Researcher: The target is a Type II toxin-antitoxin system RelE/ParE family toxin from the Terrabacteria group, with this sequence: MNLKYKVTFSSEAEKNLRKIDRVTARRIFISLEELSNDPFNNPNTKKMKGKEGMIFRLRVGAYRIIYEVLNNELIIFVVRIGPRGDIYK
The starting design is a minibinder of 91 residues: QIEEELKKFPNELIEYKEEKDPFWIWFSKKGLAFLFKNGGLTFQPLSFKEGAEVIKKHKEKVEKALKELEKEDPESAEKIKKFIELLKKLQ

Here is the predicted structure of the unmutated complex.
């Protein structure tokens, strides 16, 4: 199956992204492009323990991207982007 | 063919990070992906031809973002300008 997921951003994630330097943002976009093709088998992803639903963390350098997979809609919803250690709520 | 030349350019990013109407344009060998505020944010690659139409629609913002990038990273700005010129030939 070569399904492609639409990636959408929360208001918080958008605000996060506006504050991130261009070099890091480029790395994030590379990773999001890969994620849109396969949100489940990416070696930099990990399902978040103790969370309901399909919530994952994607590692990009010193940053983490928290996203939810809405599999029925083929949507990856980016919840937050931030440095390691500060991203889990 | 023009598409063969477009596939040779490396991954690049244009940013317009104004609070009211930010956007990001991602350029890759697969096509172009756009992220817009409040307007159906989507990170789904468009064909080069479809992407060219979107860049044309947002011409003023793209030009402003390139002027700022030229100050910060002139090499990347030049690559993106060449990429956009090739895209225009597909129209």
């Amino acid at each position: 199956m070569n399904l492609k997921y639409k990636v959408t951003f929360s208001s918080e994630a958008e605000k996060n992204l506006r504050k991130i330097d261009r070099v890091t943002a480029r790395r994030i976009f590379i990773s999001l492009e890969e994620l849109s093709n396969d949100p489940f088998n990416n070696p930099n992803t990990k399902k978040m323990k103790g969370k309901e639903g399909m919530i994952f963390r994607l590692r990009v350098g010193a940053y983490r991207i928290i996203y939810e997979v809405l599999n029925n809609e083929l949507i990856i919803f980016v919840v937050r982007i931030g440095p390691r250690g500060d991203i889990y709520k | 063919q023009i598409e063969e030349e477009l596939k040779k350019f490396p991954n690049e990013l244009i940013e317009y990070k104004e609070e009211k109407d930010p956007f990001w344009i991602w350029f890759s060998k697969k096509g172009l992906a756009f992220l817009f505020k409040n307007g159906g944010l989507t990170f789904q690659p468009l064909s080069f031809k479809e992407g060219a139409e979107v860049i044309k629609k947002h011409k003023e913002k793209v030009e402003k973002a390139l002027k700022e990038l030229e100050k910060e990273d002139p090499e990347s700005a030049e690559k993106i300008k060449k990429f956009i010129e090739l895209l225009k030939k597909l129209q």
Structures and outcomes here are all computed: a model's scoring of the interface stands in for binding, and nothing has been measured. The first replacement, made on the starting design, is N11→L. Is the variant's predicted binding stronger or weaker?

Modeller: N11 sits in a loop of the binder, where its backbone hydrogen-bonds to the target's R26. Predicted binding is weaker, so the starting design remains the running best. L11 packs against the target's I30, but the hydrogen bond to R26 is gone, and so is the contact between the binder's K37 and the target's E14. One greasy contact probably doesn't repay those losses.

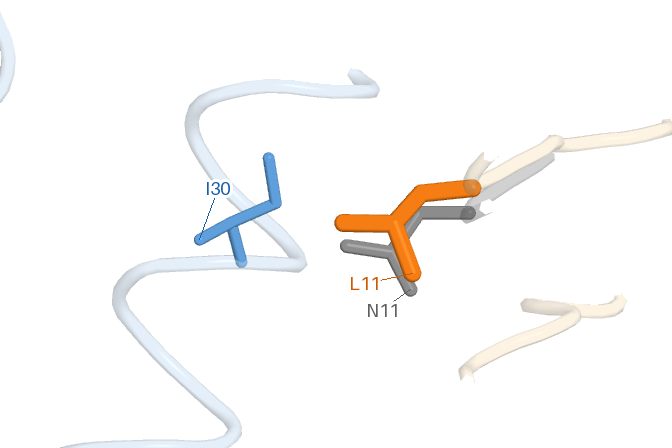
N11→L in close-up, with the old side chain in gray, the new one in orange and the target's I30 in blue. In every panel, a dashed line is a polar contact in that particular model; the text follows the consensus of the predictions, so the two can differ.

Researcher: Next, P45→F on that same design. How does it alter the way the binder recognises the target?

Modeller: P45 is in a loop and has no steady contact with the target. With phenylalanine there, recognition is predicted to improve, and this variant becomes the running best. F45 packs on the target's L3 and E33. Elsewhere, the binder's W24 now also reaches the target's E14, while K37 leaves E14 and ends up near R18, a like charge. The likely gain is a large aromatic side chain where the binder previously touched nothing.

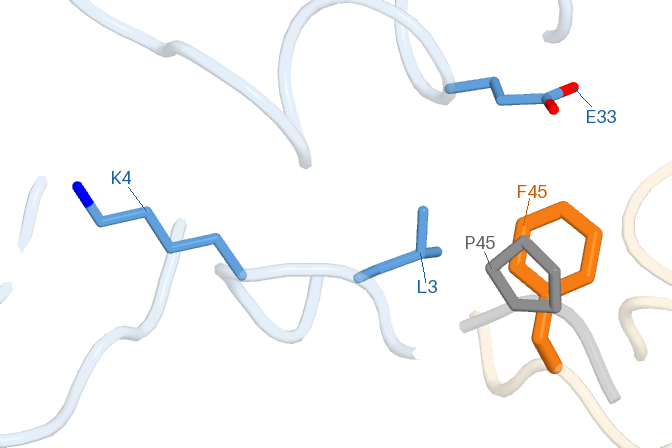
P45→F in close-up, with the target's L3, K4 and E33.

Researcher: Now W24→Y. What is the expected binding relative to the running best?

Modeller: W24 lies on a strand of the binder and packs on the target's E14, L17, R18 and F29. The tyrosine variant is likely impaired, and the running best stays. Y24 still packs on L17 and F29, and its side chain hydrogen-bonds to the backbone of L17, but the packing on E14 and R18 is lost. In this background, the smaller side chain probably covers too little.

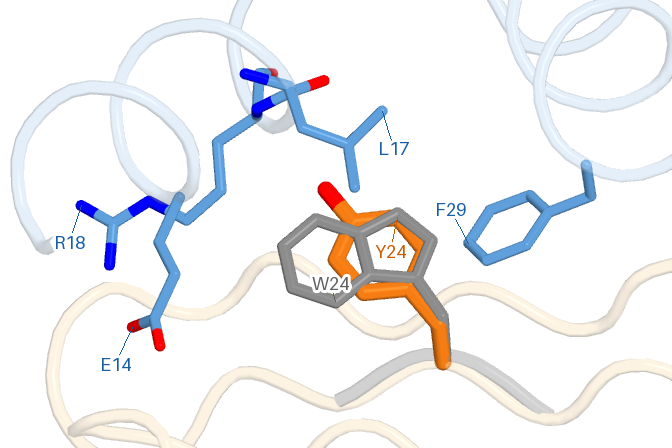
W24→Y in close-up, with the target's E14, L17, R18 and F29.

Researcher: K37→E reverses a charge. Does predicted binding get stronger or weaker?

Modeller: K37, in a loop, sits near the target's R18, positive beside positive. Even so, the glutamate variant is predicted to bind more weakly, and it isn't carried forward. E37 does form a salt bridge with R18, but it also packs on the target's E14, another negative charge. That new repulsion may cancel the benefit. The binder's L35 gains a contact with F29, while W24 loses its contact with E14.

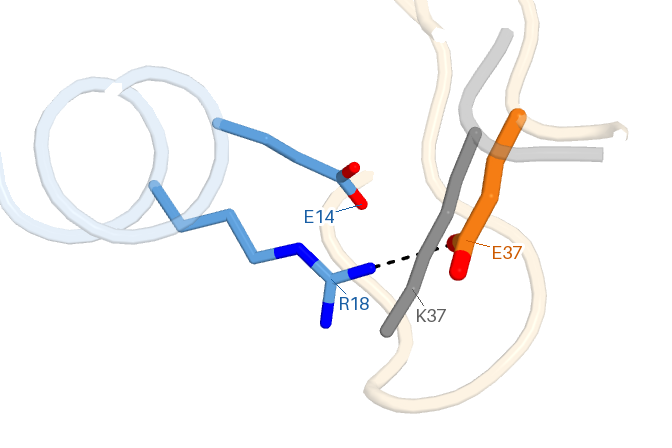
K37→E in close-up, with the target's E14 and R18.

Researcher: Four together: L13→K/K17→W/E19→D/W24→K. How is recognition altered?

Modeller: L13 packs on the target's A25, R26 and F29, and its backbone hydrogen-bonds to R22. K17 packs on R18, and its side chain hydrogen-bonds to the backbone of R18 and I20. E19 only grazes R18, and W24 has the contacts already described. Recognition is predicted to worsen greatly, so the running best is unchanged. The model finds no dependable placement for this variant, which leaves no new contacts to interpret. Two lysines brought into a region rich in arginine may contribute, but the four replacements can't be separated.

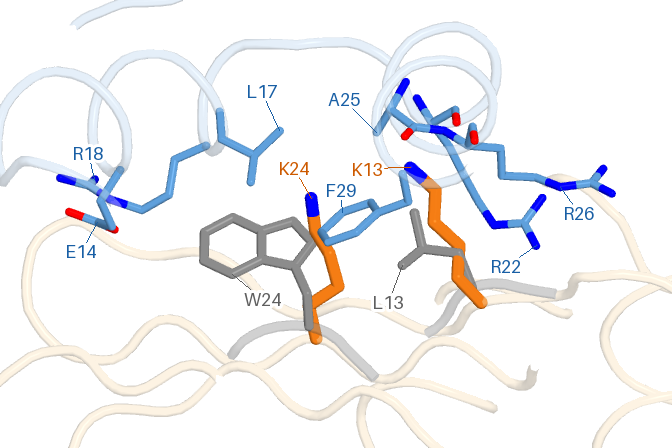
L13→K and W24→K in close-up, laid onto the earlier design's pose, with the target's E14, L17, R18, R22, A25, R26 and F29.

Researcher: Another set of four: E15→Q/E18→L/L35→F/T42→K. What binding is expected against the running best?

Modeller: E15 packs on the target's R22, E18 brushes R18, L35 packs on F9, and T42 packs on K6 and T8. The variant is likely impaired by a wide margin, and the running best holds. Q15 keeps R22, L18 touches nothing steadily, F35 packs on E14 instead of F9, and K42 has only slight contact with V7 and T8. The binder's L41 also loses its backbone pairing with F9 and its packing on F9 and E14. A lysine at 42, in a spot near the target's K6, is one plausible problem, though no single replacement can be blamed.

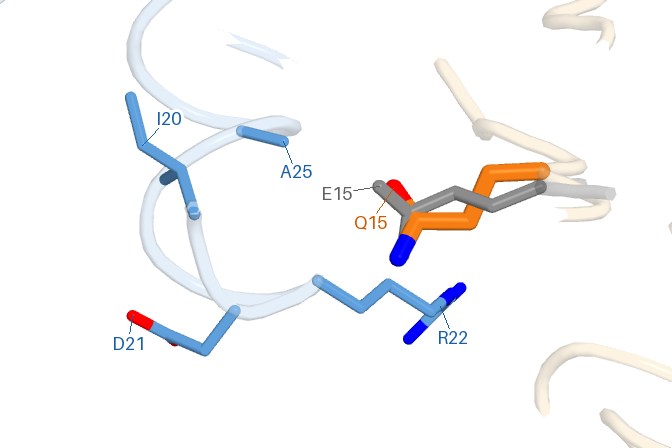
E15→Q in close-up, with the target's I20, D21, R22 and A25.

Researcher: L35→Y on its own, then. Stronger or weaker?

Modeller: L35 is on a strand, packed on the target's F9. The prediction is neither: binding is about equal, and the running best is kept. Y35 stays on F9 and adds packing and a hydrogen bond to E14. The binder's E19 gains R18, and both P22 and K37 gain E14. Against that, L41 loses its backbone pairing and packing with F9. The gains and losses seem to balance.

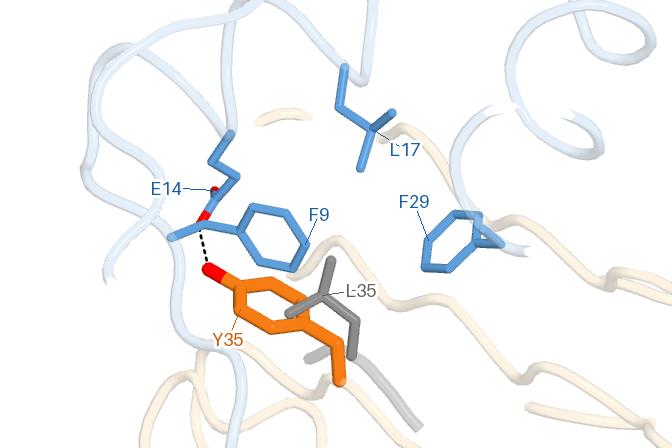
L35→Y in close-up, with the target's F9, E14, L17 and F29.

Researcher: Back to position 24, with W24→M. How does this alter recognition?

Modeller: The tryptophan still packs on the target's E14, L17, R18 and F29. With methionine, recognition is predicted to worsen, so the replacement is dropped. M24 keeps L17 and F29 but loses E14 and R18. Nearby, the binder's K17 no longer packs on R18 or hydrogen-bonds to its backbone, and E15 loses R22. F43 gains a contact with E33. Methionine is greasy but slimmer than tryptophan and not aromatic, which may leave this patch poorly covered.

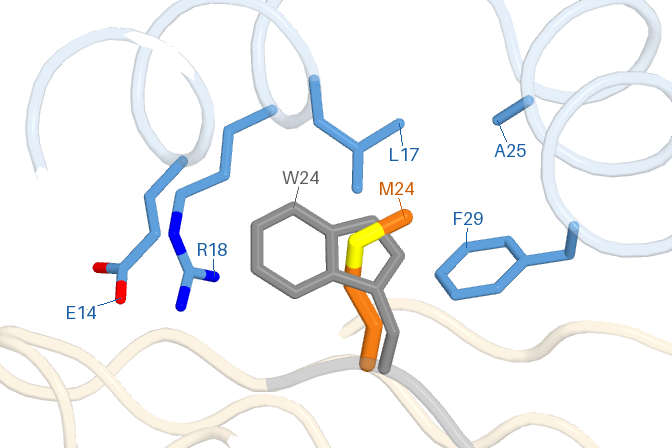
W24→M in close-up, with the target's E14, L17, R18, A25 and F29.

Researcher: K29→S/K37→I/F45→R/S76→K comes next. What is the expected outcome?

Modeller: K29 has no steady contact, K37 sits near the target's R18, F45 packs on L3 and E33, and S76 only skims R22 and R26. The variant is likely far worse than the running best, which stays. S29, I37 and K76 make no steady contact. R45 packs on the target's K4, a like charge, and gives up L3 and E33. The binder's E12 loses its salt bridge with R22, and L13 loses its backbone hydrogen bond to R22 and its packing on R26. The positive charge beside K4 may hurt, but the replacements came together.

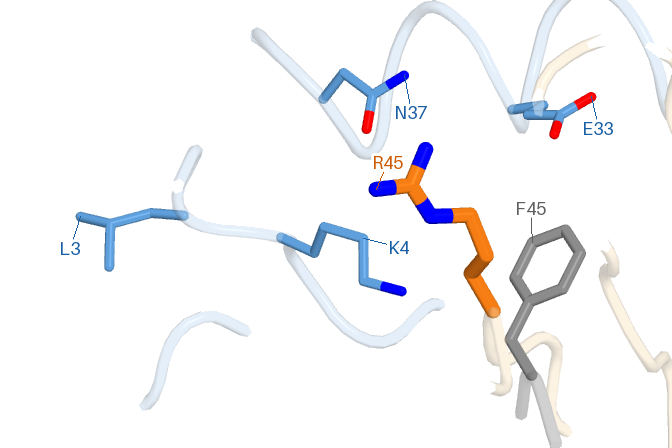
F45→R in close-up, with the target's L3, K4, E33 and N37.

Researcher: L69→I is a subtle one. Is predicted binding stronger or weaker?

Modeller: L69, on a helix, packs on the target's R22. Again the prediction is neither; the two are about equal, and the running best stays. I69 makes the same contact, as might be expected from a side chain of the same size and greasiness.

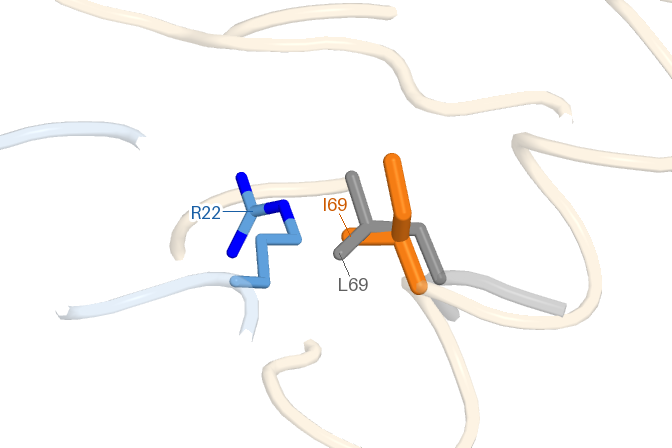
L69→I in close-up, with the target's R22.

Researcher: Now N11→Y/E12→Y/W24→D/W26→G. How does the set alter recognition?

Modeller: N11's backbone hydrogen-bonds to the target's R26, and E12 forms salt bridges with R22 and R26. W24 packs on E14, L17, R18 and F29. W26 packs on F29 and I30 and hydrogen-bonds to E33. Recognition is predicted to worsen greatly, and nothing is carried forward. Once more the model cannot place the binder reliably, so there are no new contacts to read. The set removes a negative charge facing two arginines along with two large aromatics, and any of these losses could matter.

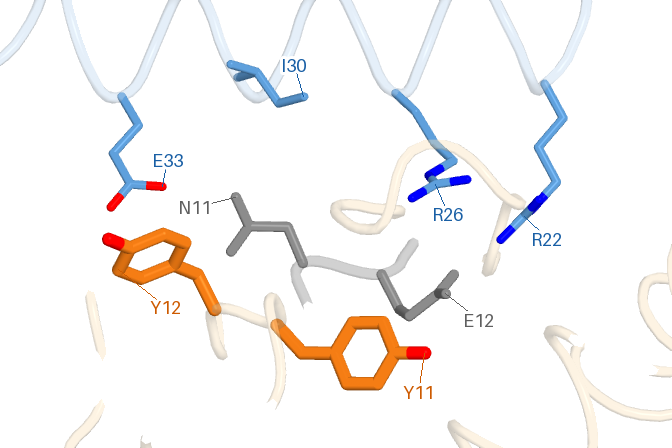
N11→Y and E12→Y in close-up, laid onto the earlier design's pose, with the target's R22, R26, I30 and E33.

Researcher: F43→L, on the same running best. What binding is expected?

Modeller: F43 is on a strand, where its backbone pairs with that of the target's V7 and its side chain packs on V7 and F29. The leucine variant is likely improved, and it becomes the running best. L43 keeps the backbone pairing and packs on V7, F9, F29 and L32, while the binder's F45 gains S36. The smaller greasy side chain probably suits this apolar site better than the bulky ring.

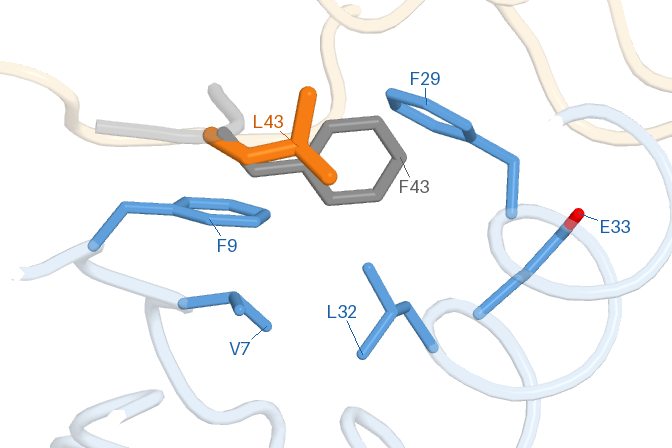
F43→L in close-up, with the target's V7, F9, F29, L32 and E33.

Researcher: On that new design, N11→P/W24→Y/L41→N/K88→E. Stronger or weaker?

Modeller: N11 now touches the target's R26 and I30 only lightly, and W24 packs on E14, L17, R18 and F29. L41 pairs with F9 through its backbone and packs on F9 and E14, and K88 has no steady contact. Binding is predicted to be stronger, and this variant becomes the running best. P11 still grazes R26. Y24 keeps L17 and F29, and its side chain hydrogen-bonds to the backbone of R18. N41 keeps all of L41's contacts, and E88 touches nothing. The binder's E12 gains packing on R26 and T42 a hydrogen bond to T8, while L13 loses its backbone hydrogen bond to R22. W24→Y alone was predicted to be worse in an earlier background, so it can't be credited here, and the contacts don't show which replacement helps.

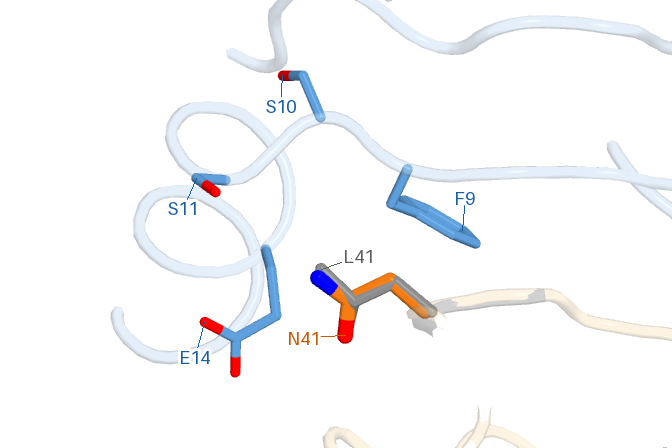
L41→N in close-up, with the target's F9, S10, S11 and E14.

Researcher: L43→E puts a charge on the central strand. How is recognition altered?

Modeller: L43 pairs with the target's V7 through its backbone and packs on V7, F9 and F29. Recognition is predicted to worsen greatly, so the running best stays. E43 loses all of that and only skims K6. The binder's E12 loses its packing on R26, N41 loses E14, and T42 loses its hydrogen bond to T8. New backbone hydrogen bonds from P11 to R26 and from L13 to R22, and a contact between K30 and E33, don't compensate. A charged side chain is probably a poor match for so greasy a site.

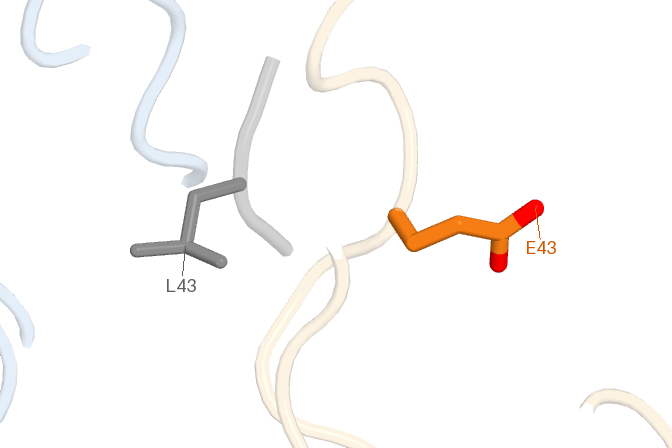
L43→E in close-up, with the old binder laid onto the new pose and no target residue close enough to be drawn.

Researcher: And L13→Q? What is the expected outcome?

Modeller: L13 packs on the target's A25, R26 and F29. The glutamine variant is likely impaired, by a large margin, and the running best is kept. Q13 hydrogen-bonds to R22 through its backbone and to R22's backbone through its side chain, and it packs on R22 and R26. It loses A25 and F29, however. Elsewhere, N41's side chain gains a hydrogen bond to the backbone of F9, while E12 loses R26 and Q44 loses K6. Polar contacts probably can't replace the greasy ones here.

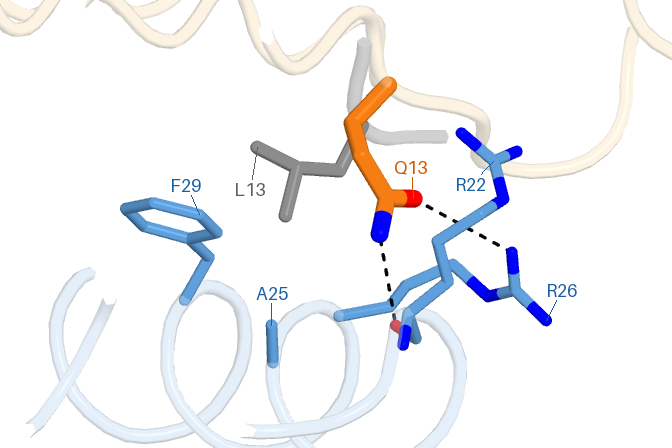
L13→Q in close-up, with the target's R22, A25, R26 and F29.

Researcher: Then Y24→W/L43→F/F45→R/A52→L. Stronger or weaker?

Modeller: Y24 packs on the target's L17 and F29 and hydrogen-bonds to the backbone of R18. L43 has the contacts given above, F45 packs on K4, E33 and S36, and A52 touches nothing steadily. Predicted binding is far weaker, and the running best stands. W24 regains E14 and R18, F43 keeps the contacts of L43, and R45 packs on M1, L3 and E33 with a salt bridge to E33. L52 touches nothing. E12 loses its packing on R26 and T42 its hydrogen bond to T8, though L13 and K17 gain backbone hydrogen bonds to R22 and R18. These contacts don't explain so large a drop, and the four replacements can't be separated.

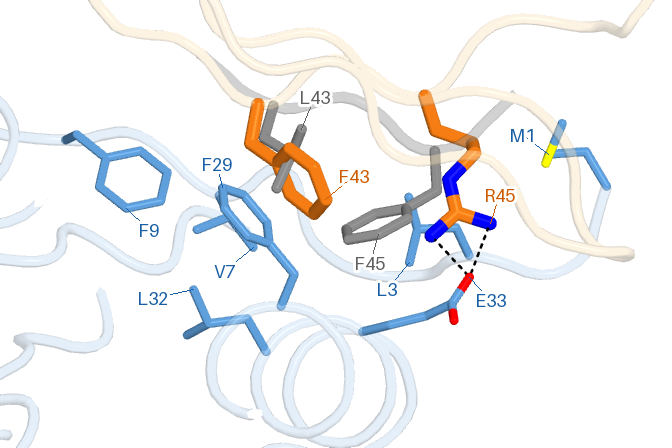
L43→F and F45→R in close-up, with the target's M1, L3, V7, F9, F29, L32 and E33.

Researcher: Which design is the best overall?

Modeller: The one carrying P45→F, F43→L and the set N11→P/W24→Y/L41→N/K88→E. It is predicted to bind far better than the starting design. Its sequence: QIEEELKKFPPELIEYKEEKDPFYIWFSKKGLAFLFKNGGNTLQFLSFKEGAEVIKKHKEKVEKALKELEKEDPESAEKIKKFIELLEKLQ

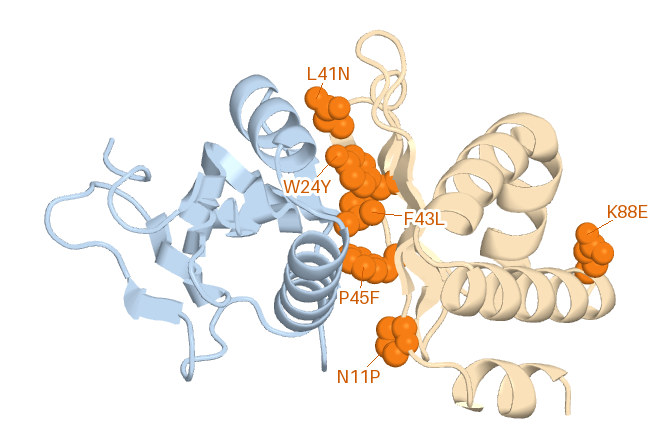
The whole final complex, with the target in pale blue, the binder in pale orange and the side chains that differ from the start as orange spheres.

Researcher: So what does this target want from a binder?

Modeller: The predictions favor greasy side chains over the target's apolar surface. Position 13 wants leucine against A25 and F29; glutamine there is costly. Position 43 wants leucine against V7, F9 and F29, does less well with phenylalanine, and tolerates glutamate very poorly. Position 45 favors phenylalanine over proline, and both sets that put arginine there do badly, though neither isolates it.

Position 24 calls for an aromatic over L17 and F29. Methionine is worse than tryptophan, while the choice between tryptophan and tyrosine seems to depend on the rest of the design. W26 also looks worth keeping, for its packing on F29 and I30 and its hydrogen bond to E33, but it was replaced only within a set.

Around the target's R18, R22 and R26, the contacts suggest keeping E12 and D73 for their salt bridges and avoiding added positive charge, though no single replacement tests this. Negative charge isn't welcome everywhere: at position 37, near both R18 and E14, glutamate is predicted to be worse than lysine. Positions 35 and 69 are more forgiving, with tyrosine and isoleucine about equal to leucine. At position 11, leucine is predicted to be worse than asparagine, and proline is accepted within a favorable set.